# Nanobody swaps against RaiA

How can a binder grip a surface where exposed backbone and hydrophobic side chains lie among charges of both signs? This site on the bacterial ribosome-associated translation inhibitor RaiA combines β-strands, an adjoining loop and an arginine-rich helix.

Target sequence: MQIDIQARDFTLTEGLRAHVERRLRFALTRYRDCVRRITVRLADVNGPRRGADKRCLLQLRLNGLPDIIVEDIEADLYVAVDRAVSRARRTVERYQQRRRNPLNHPFQQGSDDWV

Starting nanobody: QVQLVESGGGLVQAGGSLRLSCAASGLTSSILAVAWFRRAPGKEREFVAAIIRINGNTMYADSVKGRFTISRDHAKNTVSLQMNSLRPEDTAVYYCAAVDRGSKFIIAKPEDYDYWGQGTRVTVSA

This is the structural model for those sequences.
Amino acid sequence: MQIDIQARDFTLTEGLRAHVERRLRFALTRYRDCVRRITVRLADVNGPRRGADKRCLLQLRLNGLPDIIVEDIEADLYVAVDRAVSRARRTVERYQQRRRNPLNHPFQQGSDDWV
Amino acid sequence: QVQLVESGGGLVQAGGSLRLSCAASGLTSSILAVAWFRRAPGKEREFVAAIIRINGNTMYADSVKGRFTISRDHAKNTVSLQMNSLRPEDTAVYYCAAVDRGSKFIIAKPEDYDYWGQGTRVTVSA
């Protein structure tokens, strides 16, 4: 599972890079058979506007499946990263569950008389 | 609230080119991504190409890579699809779709897109 981190218009500190990598690996390593590459694009959109101006954009390239895109925008970049990673994990989890068991139903436990 | 209007469809011979445009109006600053989908007769919507607004990153379906180019014109608030080396199998109604800021979505999944245009017809004759 390859991770690529890019920052726009600010310095990507070693502490921030380490945090992003740690959060992604902790959340997604169990899905490494399906998540091939993760691209992280961090941006500080400073200007006359205030409030939530830190962006974390995650792009998950999956094995044989369409990409998943997650954007999170917060006042704090670490919060944006943490929330984006959590949303990405949930999306991968649901995507795999839905794909593996398209007929998933309470009667799937050993029943073959479902019509 | 966002409205999308496609234009540029028409009839073209195989090997020819067309350029589609998607004009966005309304609260367009809320758009995270714009994509093109197409629907051939008797088939479901198929992902063609997408562009992410904040970084300009582009993604393409394998069937169109190297032939189609998605781009954005900031001045006109439009997204274009340049279609070269057209084939009869590219015949379809082409739709522009968009996703809101702060969303999560699967790029090729039409159900994840918030806004849709009415479509523009492209016919490629042999």
């Amino acid at each position: 599972m390859q991770i690529d981190i890019q920052a726009r218009d600010f310095t990507l500190t070693e502490g921030l890079r380490a945090h992003v990598e740690r959060r992604l690996r902790f959340a997604l390593t169990r899905y490494r058979d399906c998540v091939r590459r993760i691209t992280v694009r961090l941006a500080d959109v400073n200007g006359p506007r205030r409030g939530a101006d830190k962006r974390c954009l995650l792009q998950l390239r999956l094995n044989g499946l369409p990409d998943i895109i997650v954007e999170d925008i917060e006042a704090d970049l670490y919060v944006a990263v943490d929330r984006a990673v959590s949303r990405a994990r949930r999306t991968v989890e649901r995507y795999q569950q839905r794909r593996r068991n398209p007929l998933n139903h309470p009667f799937q436990q050993g029943s073959d008389d479902w019509v | 609230q966002v409205q999308l209007v496609e234009s540029g469809g028409g009839l073209v011979q195989a090997g020819g080119s067309l350029r589609l445009s998607c004009a966005a109006s309304g609260l367009t600053s809320s758009i995270l991504a714009v994509a093109w989908f197409r629907r051939a007769p008797g088939k479901e919507r198929e992902f063609v190409a997408a562009i992410i607004r904040i970084n300009g990153n582009t993604m393409y379906a394998d069937s169109v890579k190297g032939r189609f180019t998605i781009s954005r014109d900031h001045a006109k608030n439009t997204v274009s699809l340049q279609m070269n080396s057209l084939r009869p199998e590219d015949t379809a109604v082409y739709y522009c779709a968009a996703v809101d800021r702060g969303s999560k979505f699967i790029i090729a999944k039409p159900e994840d897109y918030d806004y849709w245009g009415q479509g523009t017809r492209v016919t490629v004759s042999a």

Nothing here is measured in a lab: the structures are computed, and each effect is judged from the predicted interface. Numbering is sequential along each chain, with no antibody scheme.

At the start, the binder's CDR3 loop pairs with the target like an extra strand: binder Ser103, Phe105 and Ile107 make backbone hydrogen bonds to target Glu71, Ile69 and Asp67, respectively. Every swap is in the binder, and each variant is built on and compared with the baseline, the best design so far.

## 1. Ile54→Val

Q: What does shortening this CDR2 side chain do?

A: It is predicted to be about neutral, so the baseline stays. Ile54 rests against target Arg55 and Leu57, with a backbone hydrogen bond to target Arg8. Valine keeps only the Leu57 contact, but new packing by binder Ile52, Met59 and Ile107 may compensate.

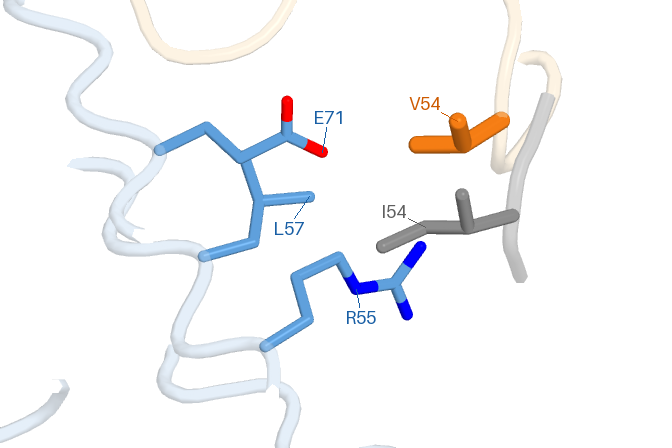
Ile54→Val, with the old side chain gray, the new one orange, and target Arg55, Leu57 and Glu71 blue. The close-ups each come from a single predicted structure, whose polar contacts are dashed; only those that persist from model to model count as bonds in the text.

## 2. Ile52→Asp/Arg101→Gly/Ser103→Arg

Q: How does rearranging charge across CDR2 and CDR3 fare?

A: Predicted binding is far weaker, and the swaps are dropped. In the baseline, Ile52 grazes target Leu57 and Ile69, Arg101 lies against target Ile73, and Ser103 pairs with target Glu71. The variant has no reliable placement, and no single swap can be blamed.

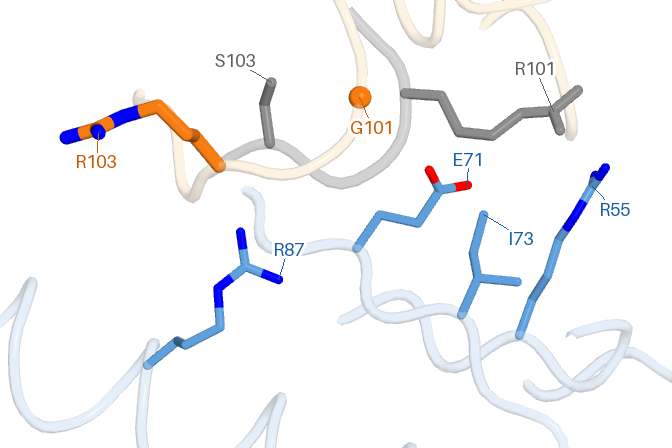
Arg101→Gly/Ser103→Arg laid onto the earlier pose, near target Glu71, Ile73 and Arg87.

## 3. Phe105→Tyr/Ile107→Met

Q: What follows from two conservative swaps in CDR3?

A: Predicted affinity falls sharply, so neither is kept. The original residues pair with and pack against target Ile69 and Asp67. An added hydroxyl or lost branching may spoil that fit, but the new complex is too uncertain to tell.

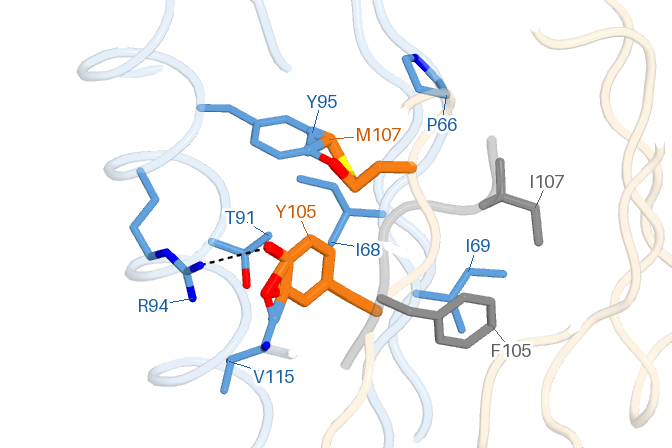
Phe105→Tyr/Ile107→Met with target Pro66, Ile69 and Tyr95.

## 4. Val34→Thr/Ile54→Val/Lys109→Val

Q: What happens with one swap in each CDR?

A: Predicted binding is stronger, and this becomes the baseline. Position 34 has no steady target contact either way, while Val54 retains packing against target Arg55. Lys109 sits near target Arg98, a like charge, whereas valine just brushes it. Binder Met59 and Ile107 gain contacts with target Asp67 and Pro66. Relief of repulsion is plausible, though the lysine swap is not isolated.

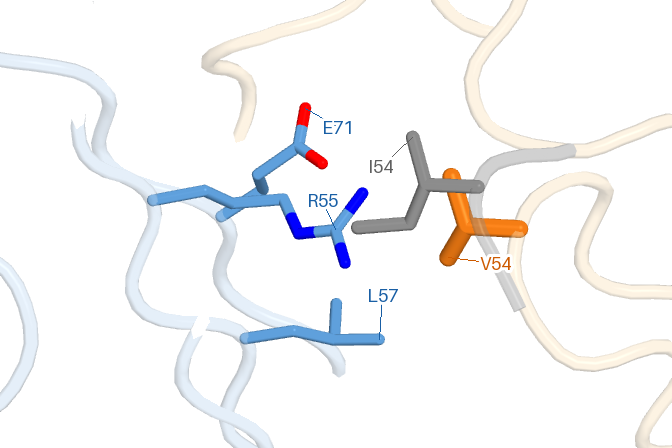
Ile54→Val beside target Arg55, Leu57 and Glu71.

## 5. Lys104→Arg

Q: Does the kind of positive side chain matter at this CDR3 position?

A: Predicted affinity rises, and Arg104 joins the baseline. Lysine touches target Val70 and Arg87; arginine touches Val70 and Thr91 and hydrogen-bonds to the latter. Both sit near the positive target Arg94, so the gain probably comes from the new bond.

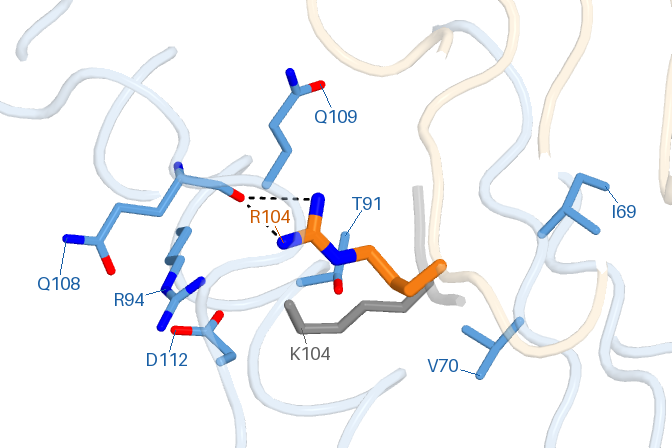
Lys104→Arg with target Val70, Thr91 and Arg94.

## 6. Gly102→Lys

Q: What if this CDR3 glycine gains a long, charged side chain?

A: The variant is expected to be a much weaker binder and is set aside. Glycine's backbone hydrogen-bonds to target Glu71 and Arg87; with lysine, no dependable complex emerges. Crowding, backbone strain or repulsion from Arg87 could be responsible.

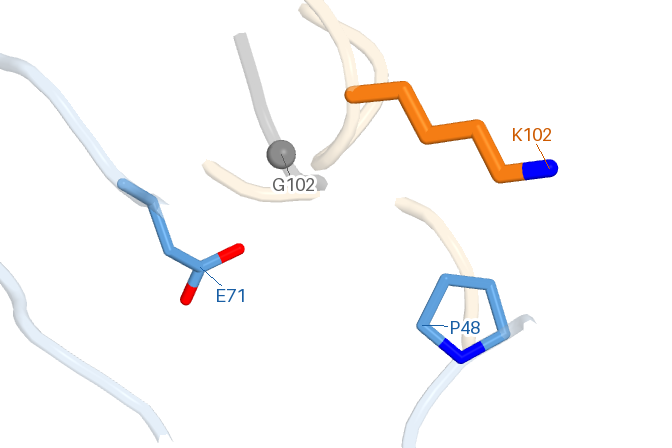
Gly102→Lys laid onto the earlier pose, near target Pro48 and Glu71.

## 7. Met59→Tyr/Gly102→His/Asp112→Asn

Q: What comes of adding two rings and removing a negative charge?

A: The combination is predicted to be strongly deleterious, and the baseline stands. Met59 normally lies against target Asp67, while binder Asp112 has no steady partner. Disturbing Gly102's backbone bonds is one possible cause, but the variant's contacts cannot be assigned.

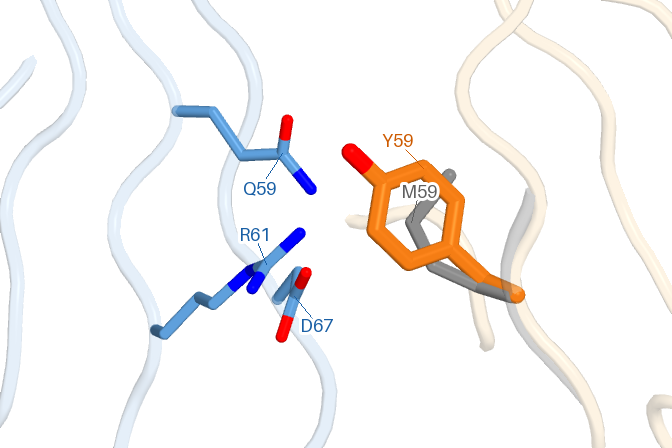
Met59→Tyr laid onto the earlier pose, beside target Gln59, Arg61 and Asp67.

## 8. Val54→Lys/Ser103→Tyr/Asp112→Ala

Q: How does a more positive binder with an extra CDR3 aromatic compare?

A: Its predicted binding is far weaker, so it is discarded. Lysine could repel target Arg55, which Val54 touches, and tyrosine could crowd the pairing with target Glu71. Without a trustworthy pose, neither idea can be separated from the loss of binder Asp112.

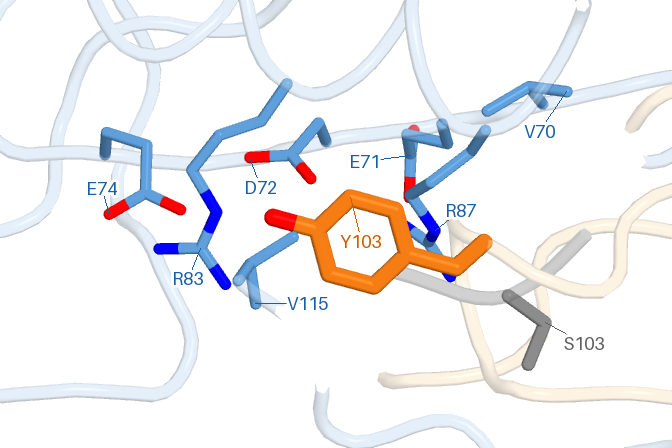
Ser103→Tyr laid onto the earlier pose, near target Glu71, Asp72 and Arg87.

## 9. Ile106→Tyr

Q: What does an aromatic ring do at this CDR3 position?

A: Predicted affinity falls steeply, and isoleucine stays. Ile106 nestles against Thr91 and Tyr95 on the target helix. The variant cannot be placed with confidence, perhaps because tyrosine is too long and rigid for that space.

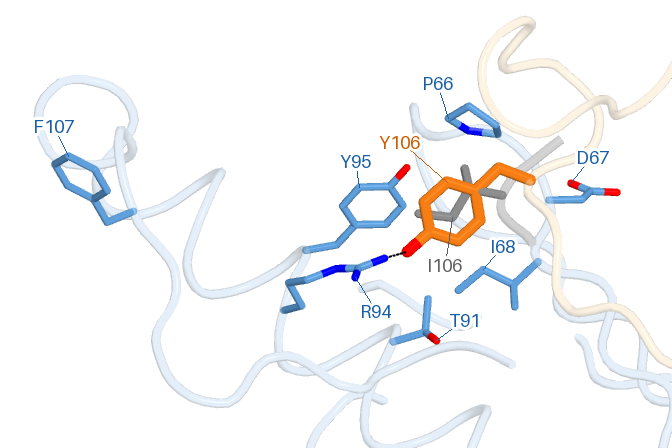
Ile106→Tyr with target Pro66, Thr91 and Tyr95.

## 10. Leu32→Ile/Phe105→Asn/Ile106→Asp

Q: What if two CDR3 residues turn polar alongside a conservative CDR1 swap?

A: A much weaker binder is expected, and nothing carries forward. Leu32 contacts target Glu71, Phe105 covers target Ile69, and Ile106 meets the helix. No clear pose remains. Lost hydrophobic packing is a likely cause, since polar groups are costly to bury without partners.

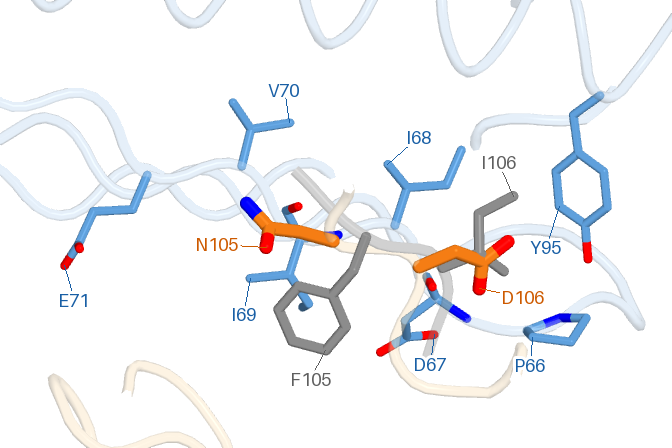
Phe105→Asn/Ile106→Asp laid onto the earlier pose, near target Pro66, Ile69 and Tyr95.

## 11. Ile107→Leu

Q: Does moving a side-chain branch in CDR3 matter?

A: Predicted binding is far weaker, so Ile107 remains. Leucine keeps the backbone bond and packing with target Asp67 but loses target Pro66, and binder Met59 loses its Asp67 contact. Shape appears to matter here beyond hydrophobicity alone.

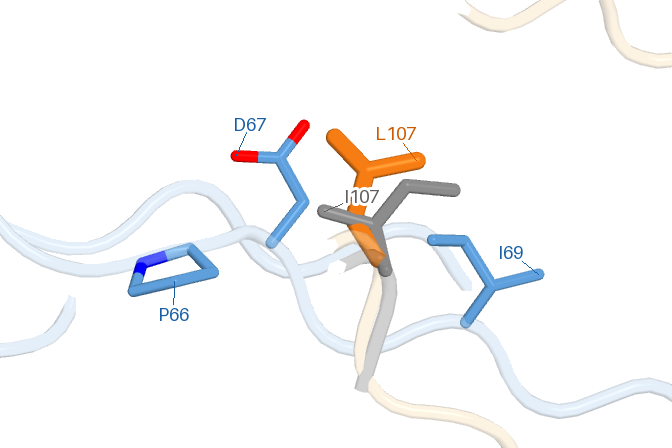
Ile107→Leu beside target Pro66, Asp67 and Ile69.

## 12. Asp112→Ser

Q: What does removing this CDR3 charge do on its own?

A: The swap is predicted to be highly deleterious and is dropped. Binder Asp112 has no steady target contact in this baseline, and the variant has no reliable pose, so contacts do not explain the result. The aspartate may support the loop's shape or charge balance.

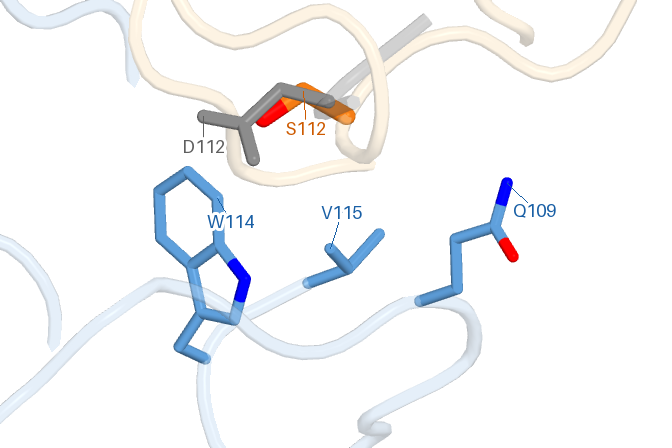
Binder Asp112→Ser with target Gln109, Trp114 and Val115.

## 13. Val54→Tyr/Asp112→Gly

Q: How does a CDR2 aromatic combine with a CDR3 glycine?

A: Predicted affinity falls a long way, leaving the baseline unchanged. Val54 touches target Arg55, but tyrosine's placement is uncertain. Given variant 12, losing binder Asp112 could suffice, so this says little about tyrosine.

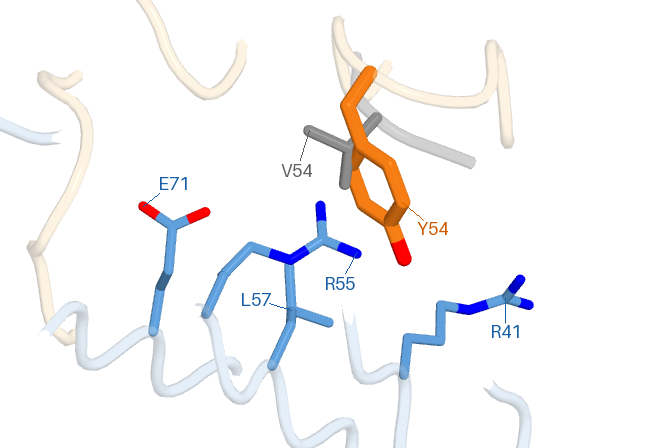
Val54→Tyr with target Arg41, Arg55 and Leu57.

## 14. Val54→Glu/Arg104→Ala

Q: What happens when CDR2 gains an acid and CDR3 loses a base?

A: The variant is expected to be a stronger binder and becomes the baseline. Glu54 adds a salt bridge to the packing against target Arg55. Ala104 gives up the bond to target Thr91, touches target Val70 and Arg87, and removes a positive charge beside target Arg94. Binder Asp112 now forms a salt bridge with Arg94, as does binder Arg101 with target Glu71. Better charge matching probably outweighs the lost bond, though neither swap is isolated.

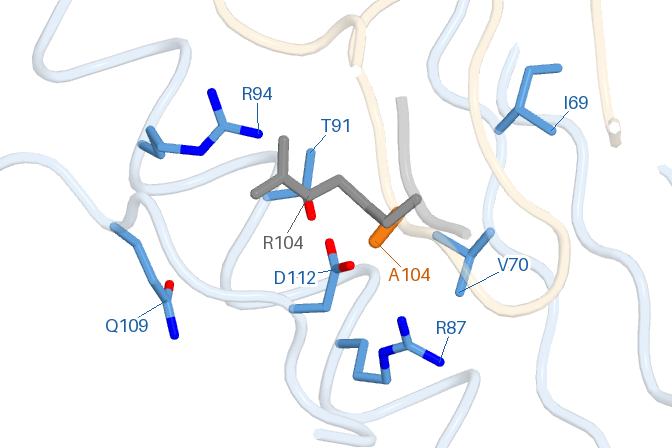
Arg104→Ala with target Val70, Arg87, Thr91 and Arg94.

## 15. Arg101→Asn/Gly102→Tyr/Phe105→Ile

Q: What does redistributing bulk along CDR3 do?

A: Predicted binding is weaker, and the baseline holds. Asn101 loses the salt bridge to target Glu71, and Ile105 keeps its backbone bond to target Ile69 without the packing. Tyr102 preserves glycine's backbone bonds, contacts target Asp72 and Ile73, and hydrogen-bonds to the latter's backbone. A side chain can therefore fit at 102 in this setting, but the losses seem to dominate.

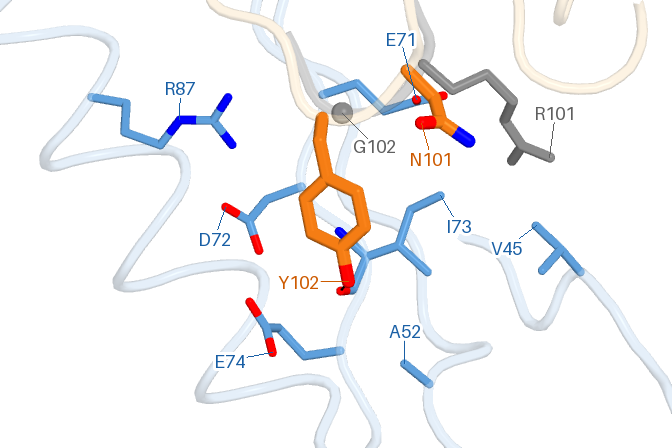
Arg101→Asn/Gly102→Tyr near target Glu71, Asp72, Ile73 and Arg87.

## 16. Ala104→Phe

Q: How does a large hydrophobic residue compare with this CDR3 alanine?

A: Predicted affinity falls greatly, so alanine is retained. Both residues contact target Val70 and Arg87, which leaves the drop unexplained. Because flexible lysine and arginine are accommodated here, the ring's rigid shape may be the difficulty.

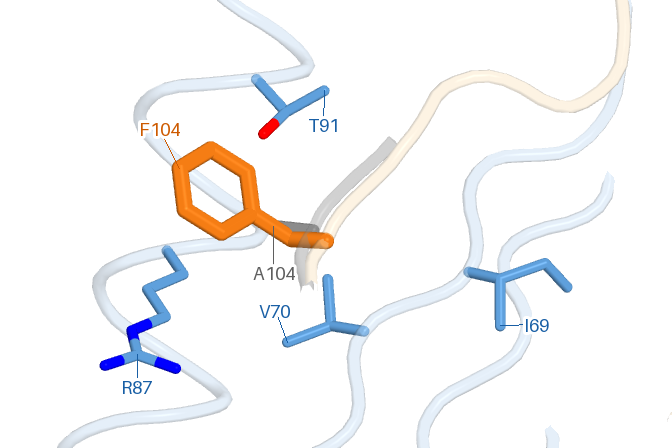
Ala104→Phe beside target Val70, Arg87 and Thr91.

## 17. Val109→Ala

Q: What is the effect of trimming this CDR3 valine?

A: The swap is predicted to be roughly neutral, and valine stays. Valine rests against target Arg98, which alanine hardly reaches. That packing seems to contribute little, consistent with charge removal having mattered in variant 4.

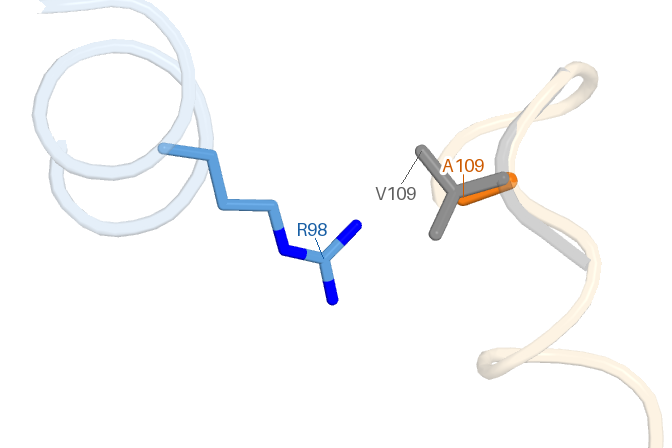
Val109→Ala beside target Arg98.

## 18. Arg101→Asn/Gly102→Val

Q: How do an amide and a branched residue fare side by side in CDR3?

A: Predicted binding is much weaker, and the pair is rejected. In the baseline these positions engage target Glu71, Ile73 and Arg87; the variant has no convincing pose. Variant 15 also carries Asn101 and suffers less, hinting that β-branched valine suits this backbone poorly, although the two also differ at 105.

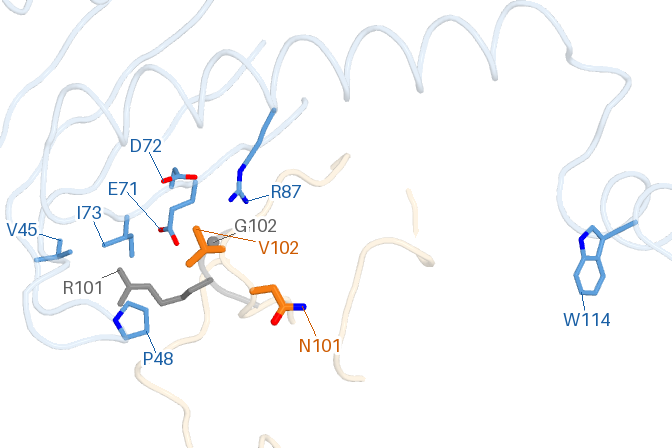
Arg101→Asn/Gly102→Val with target Glu71, Ile73 and Arg87.

## What RaiA wants from a binder

Variant 14 is the best design, with far stronger predicted binding than the start. Its net changes are Val34→Thr/Ile54→Glu/Lys104→Ala/Lys109→Val.

Final sequence: QVQLVESGGGLVQAGGSLRLSCAASGLTSSILATAWFRRAPGKEREFVAAIIRENGNTMYADSVKGRFTISRDHAKNTVSLQMNSLRPEDTAVYYCAAVDRGSAFIIAVPEDYDYWGQGTRVTVSA

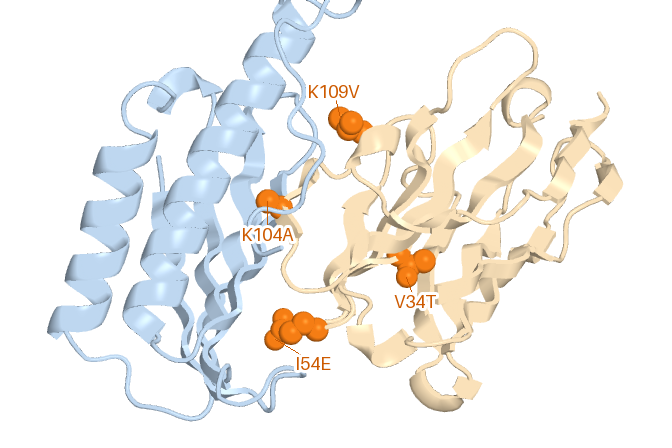
The final complex, with the target pale blue, the binder pale orange, and side chains that differ from the start as orange spheres.

The predictions favor a CDR3 whose backbone pairs with the target through binder positions 103, 105 and 107, supported by closely fitting hydrophobic side chains. Phe105 covers target Ile69, Ile106 meets target Thr91 and Tyr95, and Ile107 lies against target Pro66 and Asp67. Glycine is the best-supported choice at binder position 102.

Around that core, they favor complementary charges: binder Glu54, Arg101 and Asp112 opposite target Arg55, Glu71 and Arg94. Small, uncharged residues suit binder positions 104 and 109 beside the helix arginines, although their advantage over positive residues is seen only in combined swaps.

The predictions argue against lysine at binder position 102, phenylalanine at 104, tyrosine at 106, even the isomer leucine at 107, and removal of the aspartate at 112.